The starting design was an 86-residue minibinder that lay against a helical stretch of prefoldin subunit beta from Candidatus Pacearchaeota. Every structure and binding effect described here was predicted by computer, and none was measured.

Target sequence: MDQEKIQELQVLERNLQNFSMQRQAFQMELNEAENALNEIKNSSSDIYKMTGTIMIKADKEKTVKELEEKKKLLEMRISSIEKQESLVSSNAEKIRKEIEKDKK

Starting binder sequence: SDSDEEAAKLALYSAFNDLASHVEEIRKKGAMSEEDEELFDEIEEAVDEVVDSEDTPIDSSLLNKLMKLVKALDDRLSKISAEEDS

In silico complex, binder last:
Amino acid sequence: MDQEKIQELQVLERNLQNFSMQRQAFQMELNEAENALNEIKNSSSDIYKMTGTIMIKADKEKTVKELEEKKKLLEMRISSIEKQESLVSSNAEKIRKEIEKDKK
Amino acid sequence: SDSDEEAAKLALYSAFNDLASHVEEIRKKGAMSEEDEELFDEIEEAVDEVVDSEDTPIDSSLLNKLMKLVKALDDRLSKISAEEDS
């Protein structure tokens, strides 16, 4: 009886579910960052930071840079998770075929 | 076959995800040093190349070197963060 293969398959499937949940959460964060960037891009108004008695155009550029850093990081985390899902899914499929072969 | 490369990539992606989480937390505190930012930029570029090279074999010694960089930076950031996970 291939109980070890069945238990291994259950672990892999749980890992896939966890990766999917993480990817979805990061995708939601990515969508929020993209929406914020689009709002800034579509605004005809500059964003200024008050420094003493003068206005400086540093806040808009700083905010855009921070959002673009966040977007880049989220995209890489999503891509990394997708690769993890692909590798784990391939392993799970191999085990499913082994279980099916043993059932003859 | 590519089984050893796949395992190394899986470990790298997992370690990178952990590092990215810590970088985000340290950035929110404003505690990322210029040196750590530069190292993280190098790591990001290298990981991005690994992610984009799905169809091209990657030298396992380069994957191991990248993993060491990821873990070294993650270890340093963990020391900077005294913050407990809440």

Along the binder's first helix, E6 and L10 rested on the target's L87, Y13 lay against target K83 and Q84, F16 covered target M76, and E24 paired with target R77. From the second helix, F40 met target L73, E44 paired with target K72, and V47 and D48 flanked target M76. The starting design served as the first lead, and each variant was built from, and compared with, the current lead.

## Variant 1: positions 10 and 13

Two swaps came together, L to M at position 10 and Y to L at position 13. L10 had touched the target's Q84 and L87, while Y13 had lain against K83 and Q84 with a backbone hydrogen bond to S80. Once both were in the sequence, predicted affinity was much higher, and this variant became the current lead.

M10 kept the old contacts and also reached the target's F19 and V88, and L13 settled against S80, K83 and Q84. Nearby, binder S53 gained a backbone hydrogen bond to target K83 as binder E54 lost its salt bridge there. Flexible methionine may have filled a hydrophobic patch while the smaller leucine eased the fit, but their contributions could not be separated.

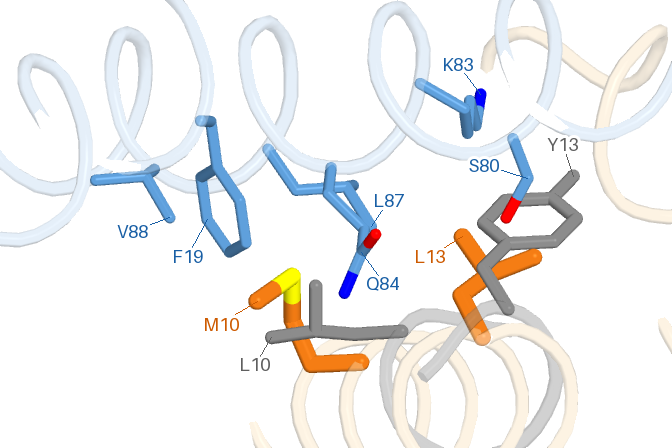
L to M at position 10 and Y to L at position 13, with old side chains in gray, new ones in orange, and target F19, S80, K83, Q84, L87 and V88 in blue. Only one of the repeated predictions is pictured each time, with dashes for its possible hydrogen bonds; the text follows the consensus of the predictions, so the two can differ.

## Variant 2: position 40

The next swap was F to E at position 40, where the ring had rested on the target's L73. Once it was made, the modelled interaction was severely undermined. No reliable bound arrangement emerged, plausibly because a charged carboxylate makes a poor cover for leucine.

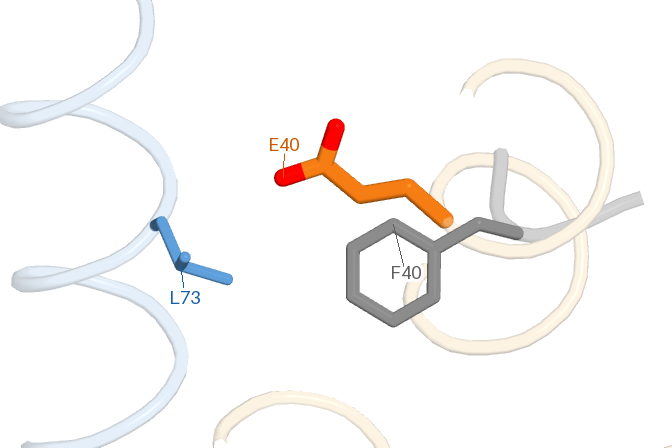
F to E at position 40, shown with target L73.

## Variant 3: position 9

K to Q at position 9 replaced a lysine that sat close to the target's likewise positive K83. Predicted binding improved, and the variant became the current lead, carrying M10, L13 and Q9. The glutamine only grazed target K83 and L87, so the gain probably came from relieving charge repulsion.

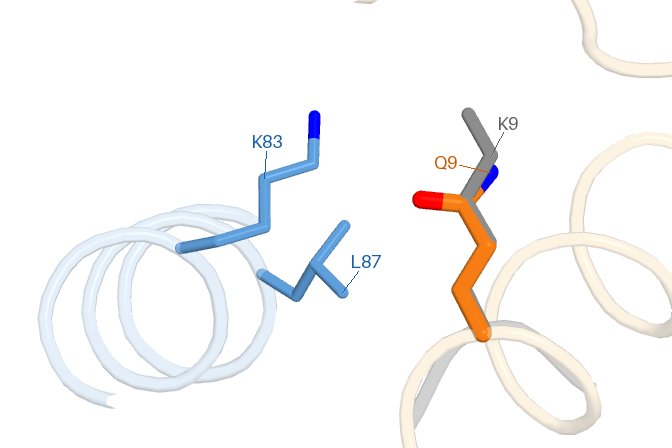
K to Q at position 9, beside target K83 and L87.

## Variant 4: position 27

R to M at position 27 changed a residue that only brushed the target's E69 and L73. With this swap in the sequence, computed affinity was much lower. Methionine did lie against E69, but it offered that acidic residue no countercharge. Arginine may have supplied an attraction that works without close contact.

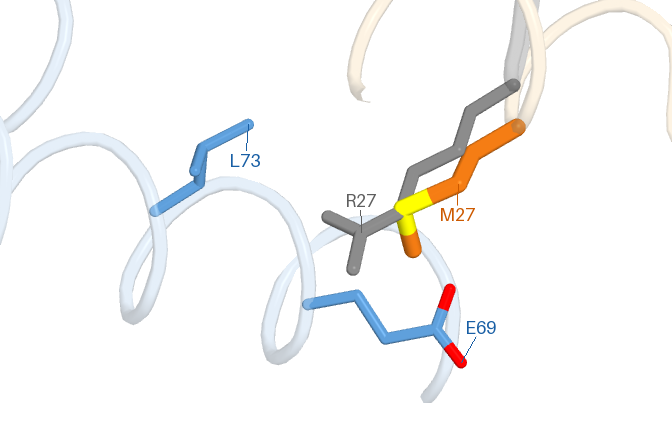
R to M at position 27, near target E69 and L73.

## Variant 5: positions 14 and 51

S to Q at position 14 was paired with V to S at position 51. S14 had skimmed the target's Q84, and V51 had sat against its S79. Once both were made, the predicted interaction was greatly weakened.

Q14 stayed as marginal as the serine before it, while S51 made only glancing contact with target S79, S80 and K83. Losing valine's nonpolar bulk was the likelier cause, though neither swap was tested alone.

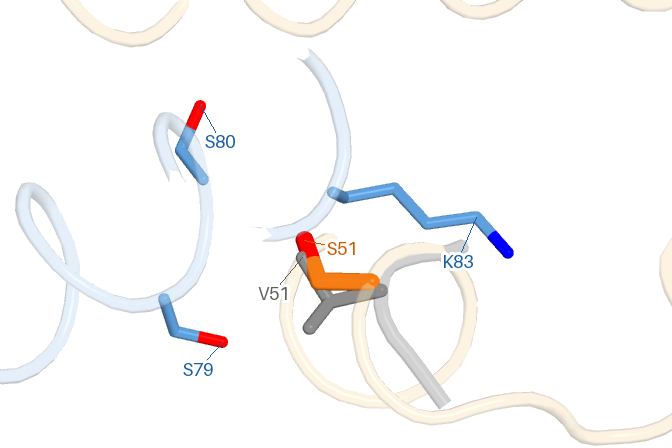
V to S at position 51, with target S79, S80 and K83.

## Variant 6: positions 20 and 27

This variant combined A to L at position 20 with R to M at position 27. A20 had nestled against the target's R77, and R27 had lightly touched E69 and L73. Modelled binding deteriorated.

L20 reached target M76 as well as R77, but binder V47 and D48 lost their hold on M76, and M27 hardly met E69. The drop was milder than with M27 alone, so the leucine could not be blamed and may have partly compensated.

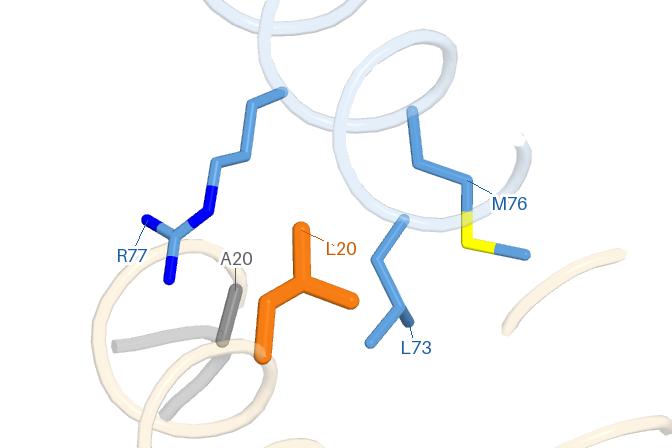
A to L at position 20, among target L73, M76 and R77.

## Variant 7: positions 27 and 50

R to M at position 27 was next joined by V to A at position 50. Both original residues had made only faint contacts, R27 with the target's E69 and L73, and V50 with its K83. With the pair in place, predicted affinity was far lower.

M27 lay on E69, and A50 had no lasting contact. The binder's second helix changed partners: D48 paired with target K83, E44 lost K72, and V47 and D48 left M76, which F40 now touched. Since M27 alone had caused a large drop, alanine's share was unclear.

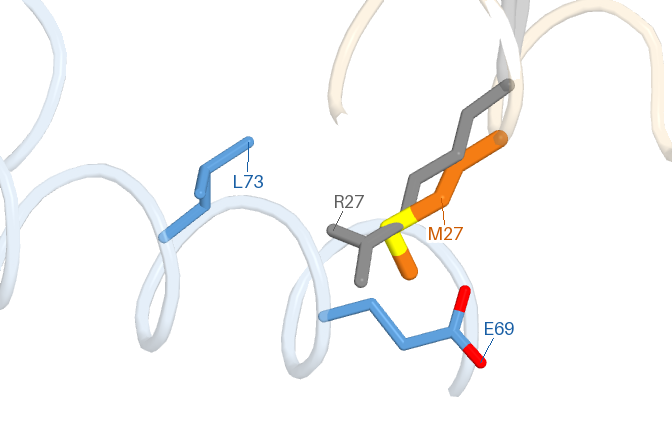
R to M at position 27, shown with target E69 and L73.

## Variant 8: position 24

E to Q at position 24 altered a glutamate that touched the target's L73 and formed a salt bridge with R77, but also lay near the negative E29. After the swap, the computed interaction was about as strong as in the current lead, which was retained.

Q24 still touched L73 and now hydrogen-bonded to R77. Escaping the repulsion from E29 may have offset the loss of the salt bridge.

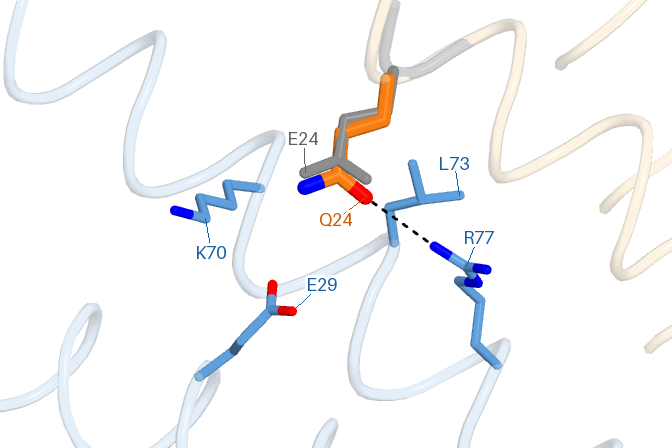
E to Q at position 24, surrounded by target E29, K70, L73 and R77.

## Variant 9: positions 13 and 53

L to I at position 13 came with S to D at position 53. L13 had fitted against the target's S80, K83 and Q84, and the loop residue S53 had made a backbone hydrogen bond to K83. Predicted binding fell sharply.

The complex could not be modelled with confidence. Isoleucine branches nearer the backbone than leucine and may have fitted poorly, or aspartate may have disturbed the loop.

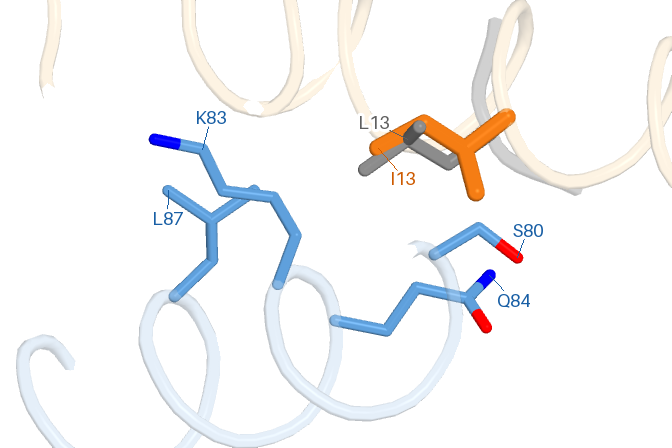
L to I at position 13, with target S80, K83, Q84 and L87.

## Variant 10: positions 13 and 44

The swaps here were L to V at position 13 and E to D at position 44. L13 had covered the target's S80, K83 and Q84, and E44 had paired with K72. Once both were in the sequence, expected affinity was much lower.

The binder sat differently, with V13 on target K83 and L87 and D44 paired with K83. Both side chains were shorter, and either might have failed to hold the earlier alignment.

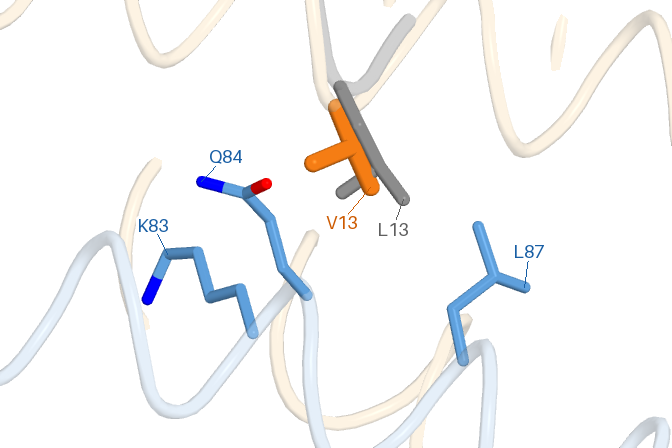
L to V at position 13, near target K83, Q84 and L87.

## Variant 11: position 16

F to E at position 16 replaced a ring lying across the target's M76 and S80. Once this was done, the modelled interaction was heavily undermined. The binder took up another position, in which E16 scarcely reached target R77. The surface around M76 apparently needed nonpolar cover that glutamate could not give.

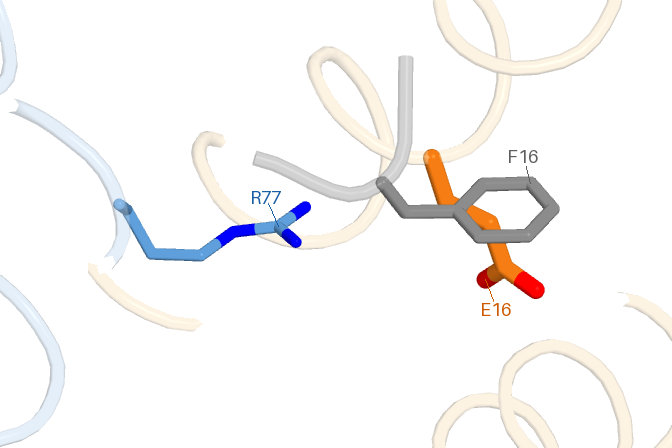
F to E at position 16, shown with target R77.

## Variant 12: positions 50 and 53

V to A at position 50 was combined with S to L at position 53. V50 had grazed the target's K83, and S53 had bonded to it through the backbone. Computed binding deteriorated markedly.

A50 made no consistent contact, and L53 merely brushed K83 without the hydrogen bond. That bond might have depended on a loop shape favored by serine, although the smaller residue at position 50 could also have been responsible.

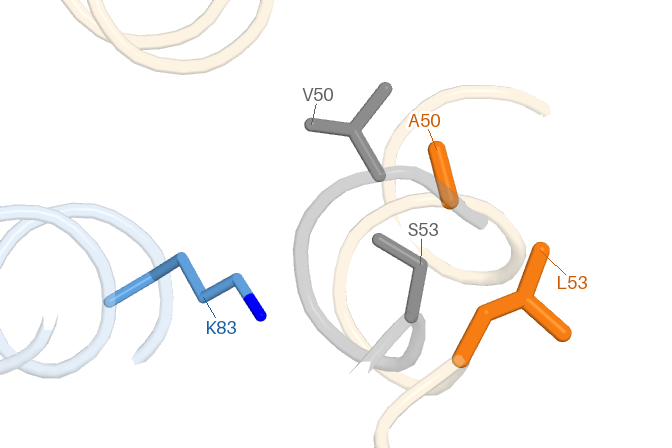
V to A at position 50 and S to L at position 53, beside target K83.

## Variant 13: position 6

E to K at position 6 reversed the charge of a residue that rested on the target's L87 and paired with its K94. With lysine in the sequence, predicted affinity was essentially unchanged, and the swap was not carried forward.

K6 kept the L87 contact and hydrogen-bonded to target S90. A long, flexible side chain at the edge of the interface seemed able to find another partner.

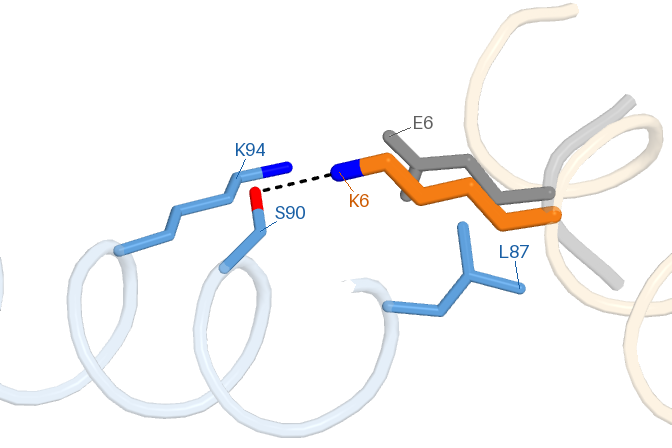
E to K at position 6, with target L87, S90 and K94.

## Variant 14: positions 13 and 53

L to H at position 13 accompanied S to N at position 53. These replaced the leucine on the target's S80, K83 and Q84 and the serine whose backbone bonded to K83. After both swaps, the predicted interaction was far weaker.

No dependable placement was found for the binder. A polar ring may have suited the leucine's site badly, but the loop swap prevented a firm attribution.

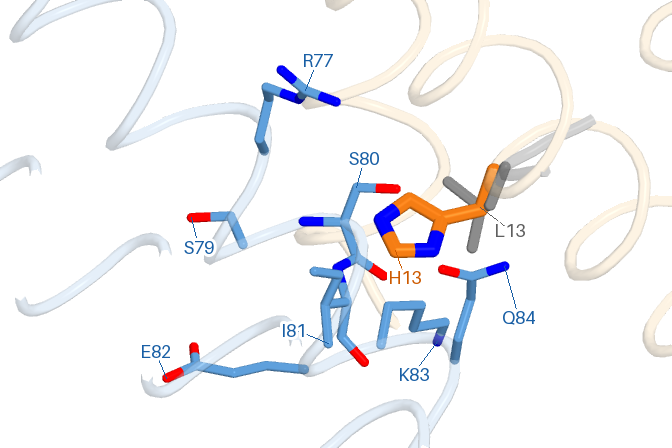
L to H at position 13, near target S80, K83 and Q84.

## Variant 15: position 24

E to L at position 24 removed the carboxylate that lay near the target's E29 and paired with R77, on a side chain that also touched L73. Modelled binding declined.

L24 lay against target K70 and L73, and binder V23 also reached L73, but nothing at position 24 now bonded to R77. Since glutamine had been tolerated, a polar partner for R77 seemed to matter more than the charge itself.

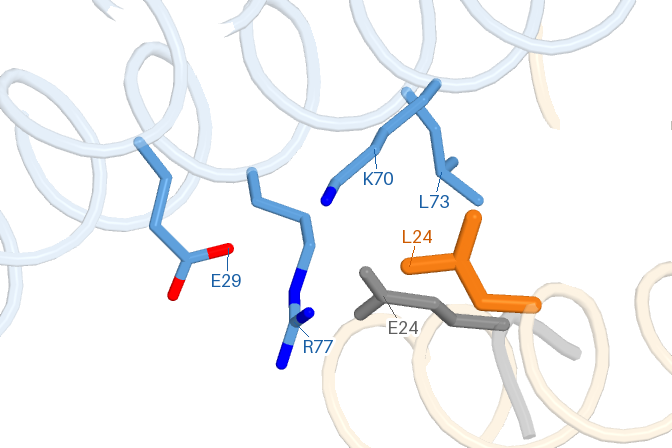
E to L at position 24, among target E29, K70, L73 and R77.

## Variant 16: positions 16 and 54

F to W at position 16 was made alongside E to H at position 54. F16 had covered the target's M76 and S80, while E54 had only skimmed K83. With both in the sequence, computed affinity was about the same, so the current lead stood.

W16 spread across target L73, M76, R77 and S80, binder L13 lost its contact with S80, and H54 remained peripheral. The site appeared to accept a larger aromatic ring, though this pair brought no net gain.

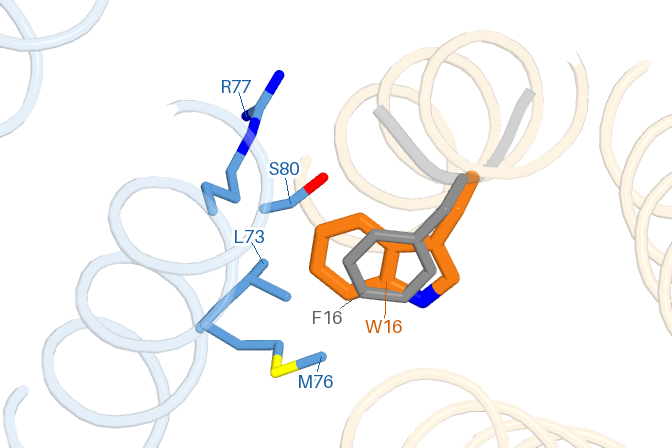
F to W at position 16, with target L73, M76, R77 and S80.

## Variant 17: position 27

R to E at position 27 reversed the charge of the arginine lying loosely by the target's E69 and L73. Once it was made, the predicted interaction was badly weakened. E27 held no stable contact with the target. Both methionine and glutamate had now cost a great deal here, consistent with a preference for positive charge near E69, although the sparse contacts did not establish this.

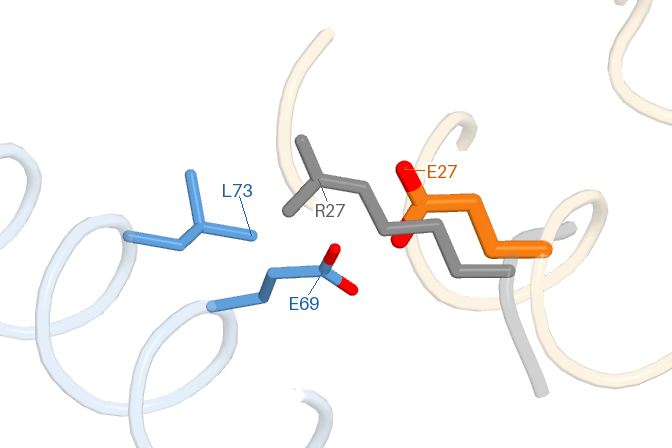
R to E at position 27, beside target E69 and L73.

## Variant 18: position 20

A to S at position 20 added a hydroxyl to the small residue tucked against the target's R77. Predicted binding remained comparable, and the current lead was kept. S20 stayed against R77 and hydrogen-bonded to it through both side chain and backbone. These bonds may only have repaid the cost of taking the polar groups out of water.

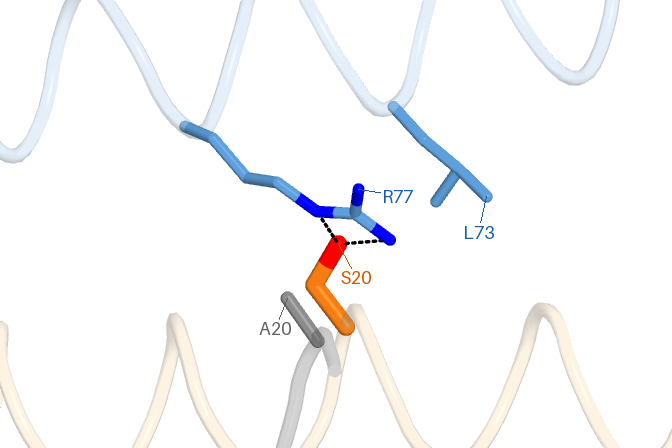
A to S at position 20, near target L73 and R77.

## The final design

The best design overall was variant 3, which carried K to Q at position 9, L to M at position 10 and Y to L at position 13. Its interface was modelled with confidence, and its predicted binding was far better than that of the starting design.

Final binder sequence: SDSDEEAAQMALLSAFNDLASHVEEIRKKGAMSEEDEELFDEIEEAVDEVVDSEDTPIDSSLLNKLMKLVKALDDRLSKISAEEDS

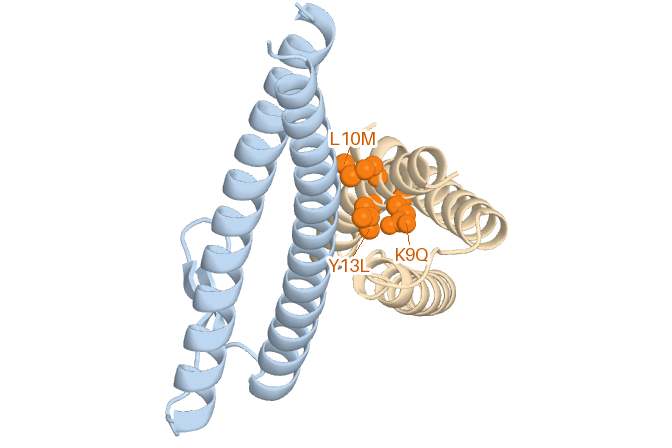
The whole final complex, with the target in pale blue, the binder in pale orange, and side chains that differ from the start as orange spheres.

## What the target wanted

The predictions favored nonpolar cover along the target's helix. Binder M10 filled the patch formed by target F19, L87 and V88, and binder L13 lay on target S80, K83 and Q84, a pair of swaps tested only together. An aromatic ring at position 16 covered target M76, and F40 covered target L73. Glutamate at either site was strongly disfavored.

Around this core, the predictions favored neutral glutamine over lysine at position 9 near target K83, arginine at position 27 near target E69, and glutamate or glutamine over leucine at position 24 beside target R77. Position 20 accepted alanine or serine, and position 6 accepted either charge.

Keeping L13, E44, V50, V51 and S53 looked prudent, although the evidence against replacing them came only from paired swaps. Overall, the models favored preserving nonpolar packing and avoiding like charge near target K83, while extra contacts alone did not ensure stronger predicted binding.